The target is a histidine kinase from Hyphomonadaceae.

Target sequence: MQPSLENVREAARLHCLRRMKILDSASDDAFDAITRAAARHFQTPIALVSLVDEKRQWFKSRVGLDVCETDREHSFCAHAVAMRDMFIVEDAQKDPRFQANPLVTGPPFIRFYAGAPINVNGYDLGTLCVIDTEPRTFSAVEQRELKRMAHLAKRQIKLKARMAGLEPVQALAPE

Starting minibinder: SNHPKKMLKGMSKPQQIKKLKEFLVEIKKTILELRLQIVQVRAKGGPDAEEKVEDLKEKLEDAQEELQDIREDLVEVANQ

The predicted pose of the binder on its target:
């Protein structure tokens, strides 16, 4: 069976993600500053820098959540990556895609989700997202603000990748 | 670099080269799409056109970097 264009695009996205050397890396104050700022600014109990791997979403940074990863099958962030755009669910209990989702029917009992894709080198690797246990709207101004914070996360991912591996090849051409 | 082999683990050298060539085609399509979007945003105009173009140019530079990284991956695999 020949691979579809979606399969090739997803494989290329994962290749890009793995080159960034971000998955399973140690905690990082720069990413934690971004999630803390998002949680404070939007007044949500949960904020995450979530990276969408092949079978999981892995949290580079998290506020208000005790686990470091969940299954990709149940990920809200995976929808933002698939859409390649801001993804908002105002009330997950009223959304046919999520009303039976284990993250909605059980901990952390998600009701509201807004995720801005983190686009690195042409691919959406994950999201900066804010999550609440109560339904909520998300204005155009708030969407722009979340996107700006996601751009900060993109910059940190690229910086980390450069520090991790690019120096021996071209030390005089860093960003 | 040892990282391209981990990302394509379990593949033979010819299979790795084929996959990387597929990624090359995909990123070239992304580059073309971004260039088209810049033309479209400029033609439409509007209050935020310059900012949108600047954002798209940054994405274009990023995609061109990915293209170069894939080319380097191909050279590395070919030399193994």
């Amino acid at each position: 069976m020949q691979p579809s264009l979606e399969n090739v695009r997803e494989a290329a996205r994962l290749h890009c993600l793995r080159r960034m050397k971000i998955l399973d890396s140690a905690s990082d104050d720069a990413f934690d500053a971004i999630t803390r700022a998002a949680a404070r600014h939007f007044q949500t109990p949960i904020a995450l820098v979530s990276l969408v791997d092949e079978k999981r979403q892995w949290f580079k940074s998290r506020v208000g959540l005790d686990v470091c990863e969940t299954d990709r099958e149940h990920s809200f962030c995976a929808h933002a990556v698939a859409m390649r755009d801001m993804f908002i669910v105002e009330d997950a209990q009223k959304d046919p895609r999520f009303q039976a989702n284990p993250l909605v029917t059980g901990p952390p009992f998600i009701r509201f989700y807004a995720g801005a894709p983190i686009n690195v080198n042409g691919y959406d690797l994950g999201t900066l997202c804010v999550i609440d246990t109560e339904p909520r709207t998300f204005s155009a101004v708030e969407q722009r603000e979340l996107k700006r914070m996601a751009h900060l996360a993109k910059r940190q991912i690229k910086l980390k990748a450069r520090m991790a591996g690019l120096e021996p090849v071209q030390a005089l051409a860093p960003e | 670099s040892n990282h391209p082999k981990k990302m394509l683990k379990g593949m033979s050298k010819p299979q790795q080269i084929k996959k990387l060539k597929e990624f090359l085609v995909e990123i070239k399509k992304t580059i073309l799409e971004l260039r088209l979007q810049i033309v479209q945003v400029r033609a439409k105009g509007g209050p935020d056109a310059e900012e949108k173009v600047e954002d798209l140019k940054e994405k274009l530079e990023d995609a061109q970097e990915e293209l170069q990284d894939i080319r380097e991956d191909l050279v590395e695999v070919a030399n193994q």

However plausible they look, the structures and binding effects described here are predictions, not measurements.

## Candidate 1

What does the mutation I27->M do in the binder's second helix?

Result: It is predicted to be harmful. Both side chains rest against target Y123, so the contacts alone don't explain the loss. The starting design remains the template, the best design so far and the basis for the next candidate.

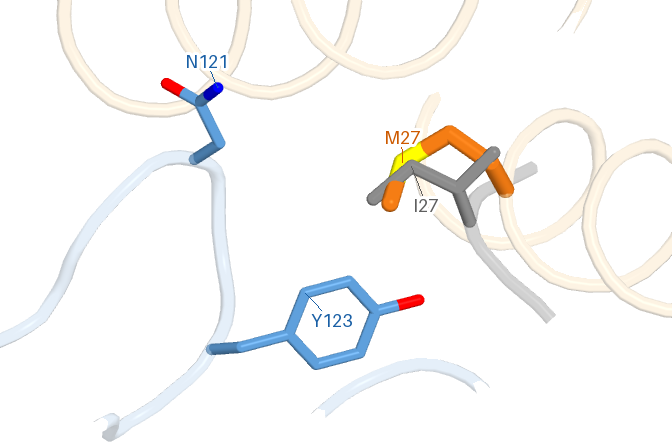
I27->M beside target N121 and Y123, with the old side chain gray, the new one orange and target residues blue. Throughout, dashed lines are the polar contacts of just the one model drawn; the discussion ignores those that don't recur across predictions.

## Candidate 2

How do I27->V and E33->Q fare in the same helix?

Result: Predicted binding is far worse, with no reliable bound arrangement. Valine may be too short to reach target Y123, while glutamine removes a negative charge near target R84. Either could be responsible, and neither is kept.

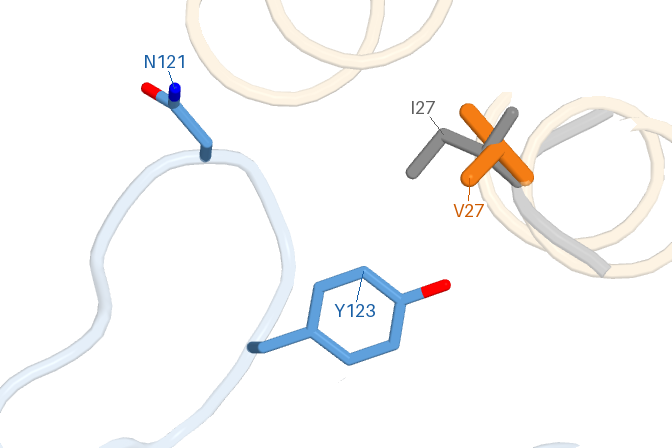
I27->V overlaid on the template's pose, near target N121 and Y123.

## Candidate 3

What happens with F23->R in helix 2 and E66->R in helix 3?

Result: The pair is predicted to diminish binding greatly, and the binder's placement becomes uncertain. In the template, F23 covers target A11, A12 and H15, while E66 forms a salt bridge with target R19. The arginines probably spoil a hydrophobic contact and turn attraction into repulsion.

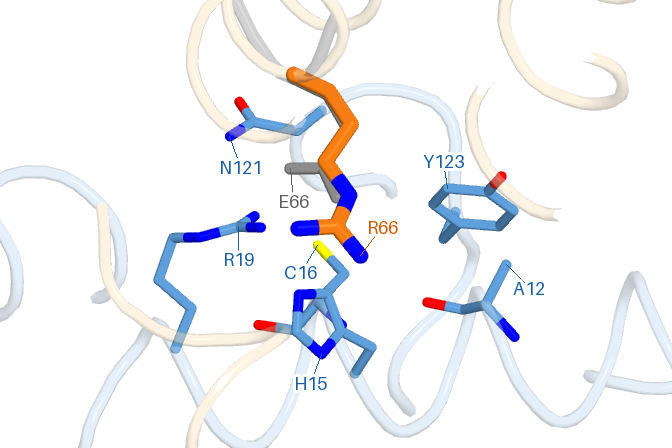
E66->R overlaid on the template's pose, among target A12, H15, C16, R19, N121 and Y123.

## Candidate 4

What about T30->N in helix 2, with E58->R and I70->N in helix 3?

Result: This candidate is predicted to bind far worse, and no convincing complex emerges. Binder T30 and I70 only graze the target, whereas E58 hydrogen-bonds to target H151 and pairs with target K154. That makes the charge reversal the likeliest cause, though it isn't tested alone.

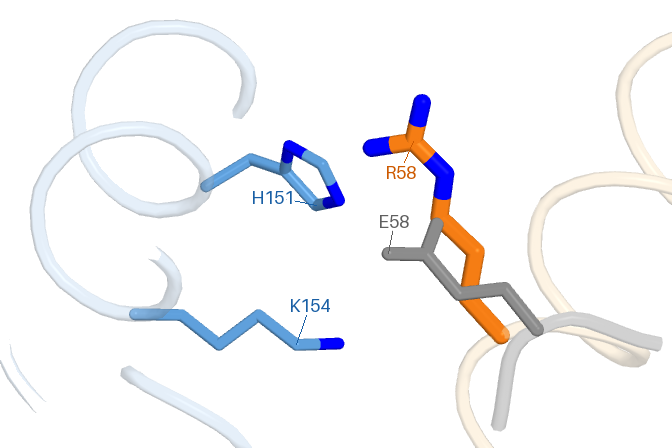
E58->R overlaid on the template's pose, facing target H151 and K154.

## Candidate 5

Does shortening a helix 2 side chain with E26->D matter?

Result: The modelled interaction gets much stronger. Aspartate keeps the salt bridge to target R9 and hydrogen-bonds to target Y123, which glutamate merely leans against. The shorter side chain seems to position its carboxylate to serve both partners. This becomes the template.

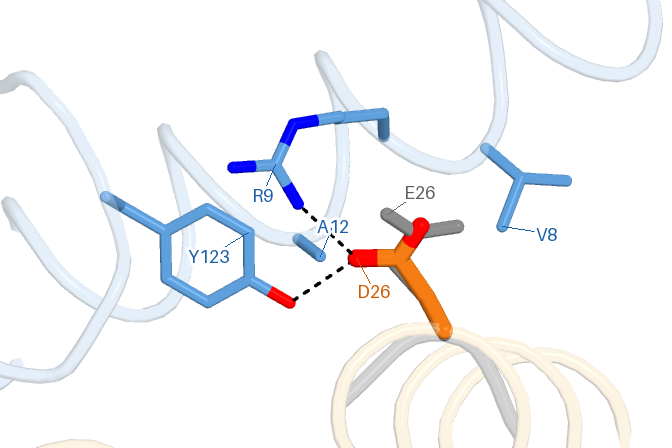
E26->D with target V8, R9, A12 and Y123.

## Candidate 6

What comes of K5->S in helix 1 and D69->F in helix 3?

Result: Together they are predicted to boost binding. Serine hydrogen-bonds to target H15, where lysine has no lasting contact. Phenylalanine gives up a salt bridge with target R19 but lies against the target's R19, L166, E167 and P168. Binder E65 and Q68 also reach target P168, so added packing may outweigh the lost charge pair. Both mutations carry forward.

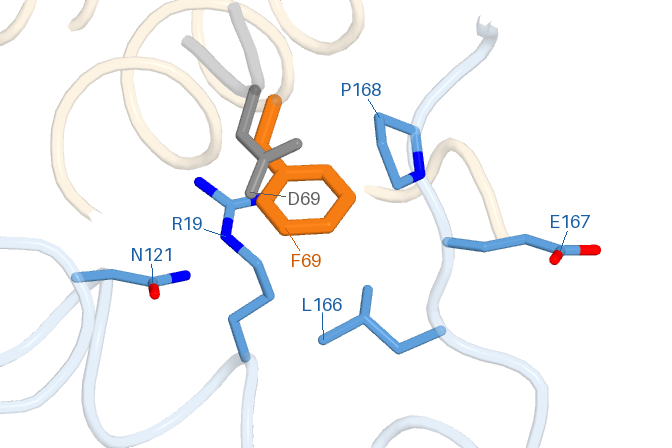
D69->F among target R19, N121, L166, E167 and P168.

## Candidate 7

How does the binder respond to D73->H, late in helix 3?

Result: The mutation is predicted to be very harmful, leaving no trustworthy binding pose. The template's D73 hydrogen-bonds to target H15 and forms a salt bridge with target R19. Histidine, bulkier and mostly uncharged, presumably cannot fill that role.

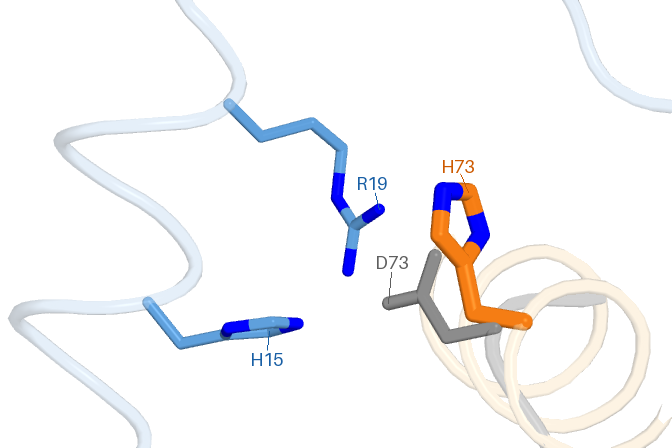
D73->H overlaid on the template's pose, beside target H15 and R19.

## Candidate 8

What if helix 1 takes S5->K and M7->F, and helix 3 takes E72->Q?

Result: The combination is predicted to be harmless, and the template stays. Hydrogen bonds to target H15 and the backbone of target V169 disappear. Phenylalanine retains methionine's contact with target H15 but loses target A11 and L14. Tolerating the return of lysine hints that F69 matters more than S5 in candidate 6.

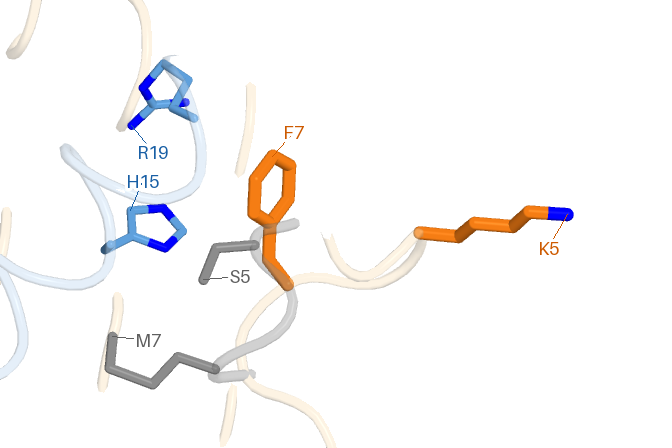
M7->F and S5->K near target H15 and R19, with the old binder overlaid on the new pose.

## Candidate 9

Do M7->Y in helix 1 and E22->L in helix 2 make a difference?

Result: Predicted binding is about the same, so neither is adopted. Tyrosine meets target R18 and R19 in place of methionine's partners, perhaps an even trade. Leucine touches target V8, just as glutamate does.

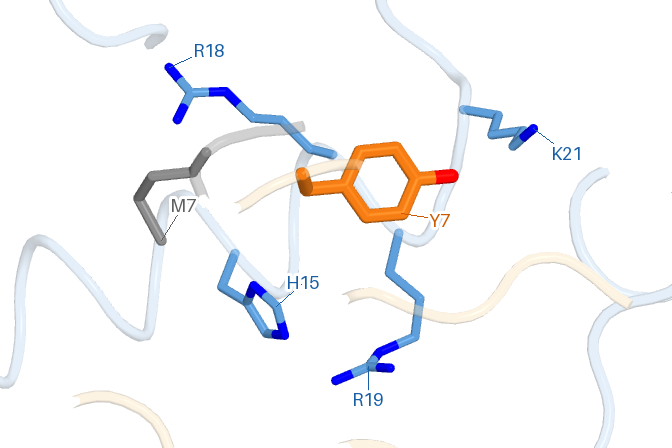
M7->Y near target H15, R18, R19 and K21, with the old binder overlaid on the new pose.

## Candidate 10

What follows from an amide in each helix, through M7->Q, E22->N and E65->Q?

Result: The modelled interaction gets weaker. Binder position 65 trades salt bridges with target K158 and R162 for a hydrogen bond to that lysine. Binder N22 still touches target V8, but positions 7 and 69 lose some packing. Reduced charge attraction and a looser fit may both contribute.

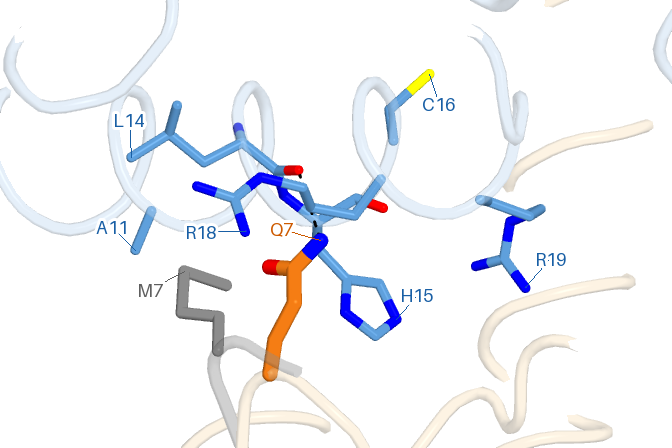
M7->Q with target A11, L14, H15, C16, R18 and R19.

## Candidate 11

How does helix 3 handle E66->F and E72->Y?

Result: Binding is predicted to be far worse. Phenylalanine fits against target C16, N121 and Y123 but cannot keep the salt bridge to target R19. Tyrosine loses the hydrogen bond to target V169's backbone, and new salt bridges elsewhere don't compensate. Since candidate 8 tolerates losing that hydrogen bond, suspicion falls on E66->F, although tyrosine's bulk could also matter.

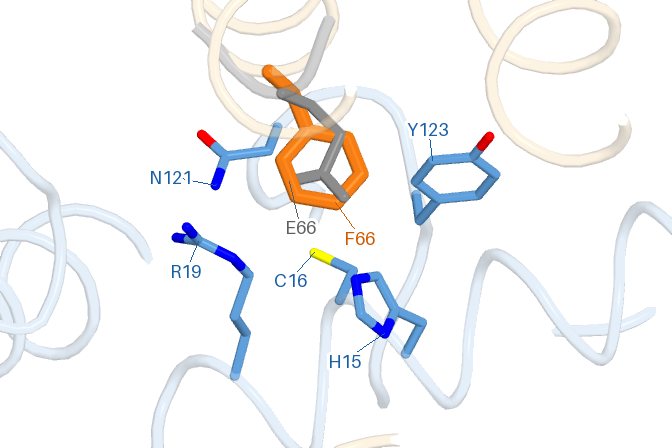
E66->F among target H15, C16, R19, N121 and Y123.

## Candidate 12

What do T30->D in helix 2 and R71->G in helix 3 bring?

Result: They are predicted to diminish binding sharply. Aspartate replaces threonine's hydrogen bond to target R9 with a salt bridge, while glycine loses only a glancing contact with target E175. Binder Q68 also leaves target P168. These changes hardly explain the drop; flexible glycine may destabilize the helix.

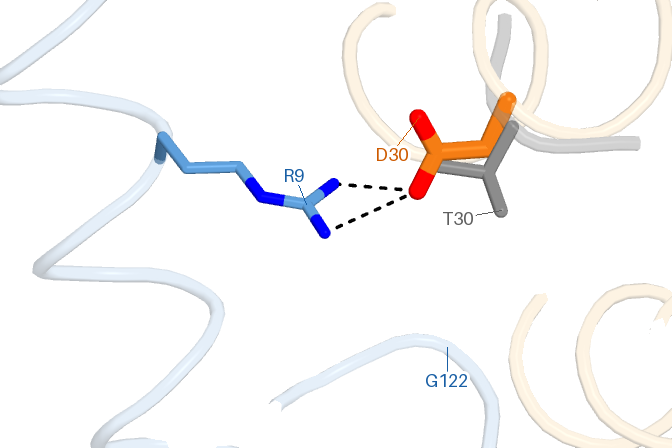
T30->D beside target R9 and G122.

## Candidate 13

What is the effect of P4->L in helix 1, with E22->L and L34->F in helix 2?

Result: The set is predicted to be helpful and enters the template. Binder L4 only brushes target H15, as proline does, and L22 preserves the contact with target V8. Unlike the leucine it replaces, F34 reaches target G122, whose lack of a side chain may let the ring approach closely.

Binder T30 joins it there, while binder H3 hydrogen-bonds to target R18's backbone and touches target K21. Binder M7 and Q68 lose some packing. No single mutation can claim the gain.

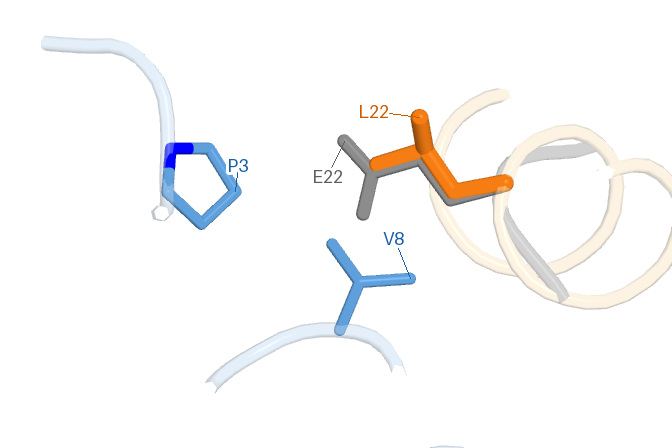
E22->L near target P3 and V8.

## Candidate 14

Where do F69->L and E72->Q in helix 3 lead?

Result: The modelled interaction holds about steady, and the template is unchanged. Leucine keeps target R19 and L166 but loses target E167 and P168. Glutamine still touches target V169, without the backbone hydrogen bond. A smaller hydrophobic side chain appears sufficient at position 69.

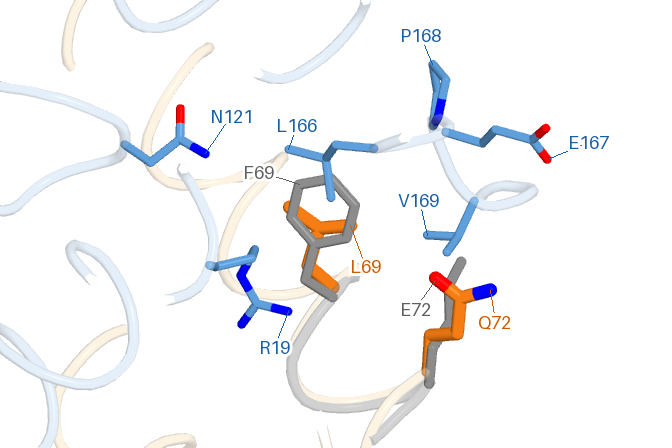
F69->L and E72->Q with target R19, N121, L166, E167, P168 and V169.

## Candidate 15

Does D48->L, early in helix 3, change anything?

Result: It is predicted to be harmless, but isn't retained. Aspartate has no consistent partner and leucine only skims target R144, suggesting a peripheral position.

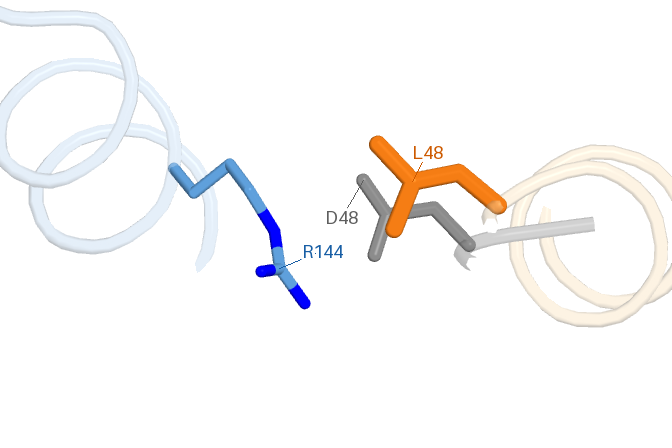
D48->L near target R144.

## Candidate 16

How does D26->Y in helix 2 combine with Q64->Y and E65->S in helix 3?

Result: The modelled interaction becomes much weaker. Binder Y26 contacts target L5, R9 and Y123 and hydrogen-bonds to target R84, but forfeits aspartate's salt bridge and its hydrogen bond to target Y123. Serine loses the salt bridges to target K158 and R162, and binder H3 and T30 lose hydrogen bonds. Added packing, including binder Y64 against target P174, apparently cannot replace these polar interactions.

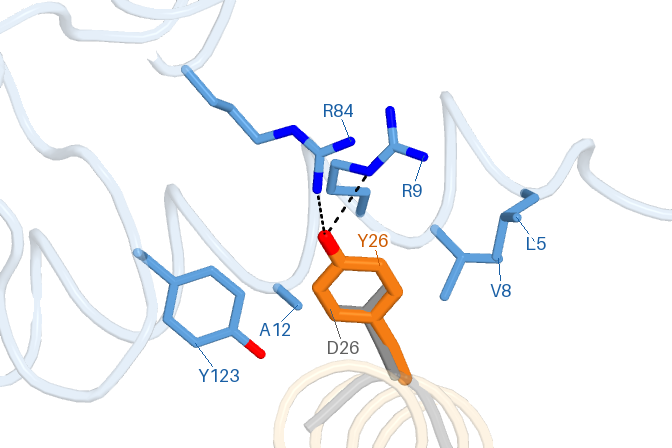
D26->Y among target L5, V8, R9, A12, R84 and Y123.

## Candidate 17

What does Q64->G do within helix 3?

Result: Predicted binding is essentially unchanged, and the template stands. A faint contact with target E175 goes, while binder Q68 regains target P168. Glycine is evidently not always costly in this helix.

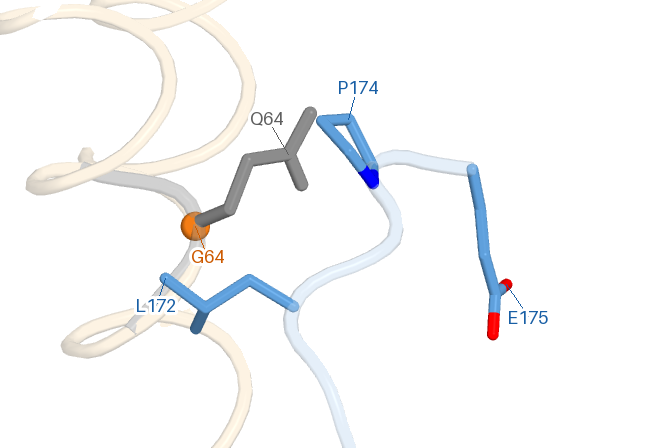
Q64->G near target L172, P174 and E175.

## What the predictions favor

Candidate 13 is the best overall and is predicted to bind far better than the start. It carries P4->L, K5->S, E22->L, E26->D, L34->F and D69->F.

Final sequence: SNHLSKMLKGMSKPQQIKKLKLFLVDIKKTILEFRLQIVQVRAKGGPDAEEKVEDLKEKLEDAQEELQFIREDLVEVANQ

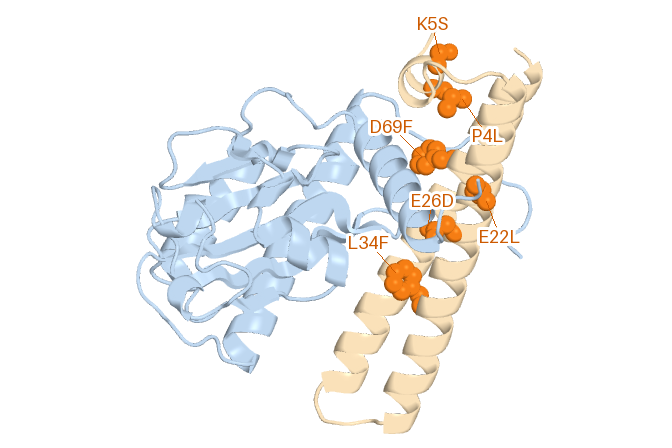
The final complex, with the target pale blue, the binder pale orange and side chains that differ from the start as orange spheres.

The predictions favor well-placed acidic side chains against this target's arginines and lysines. The clearest cases are binder D26, linking target R9 and Y123, and binder D73, linking target H15 and R19. Combined mutations also support keeping glutamates at binder positions 58, 65 and 66, facing target K154, K158/R162 and R19 respectively.

Around these charges, the models favor hydrophobic packing: binder F23 on target A11, A12 and H15, binder I27 on target Y123, and phenylalanine or leucine at binder position 69 against target R19 and L166. Binder F34 on target G122 may add to this.

Binder positions 7, 22, 48, 64 and 72 tolerate at least some substitutions. The predictions argue against reversing or removing the central negative charges, exchanging those acids for aromatic bulk, or assuming that any hydrophobic residue can stand in for binder I27.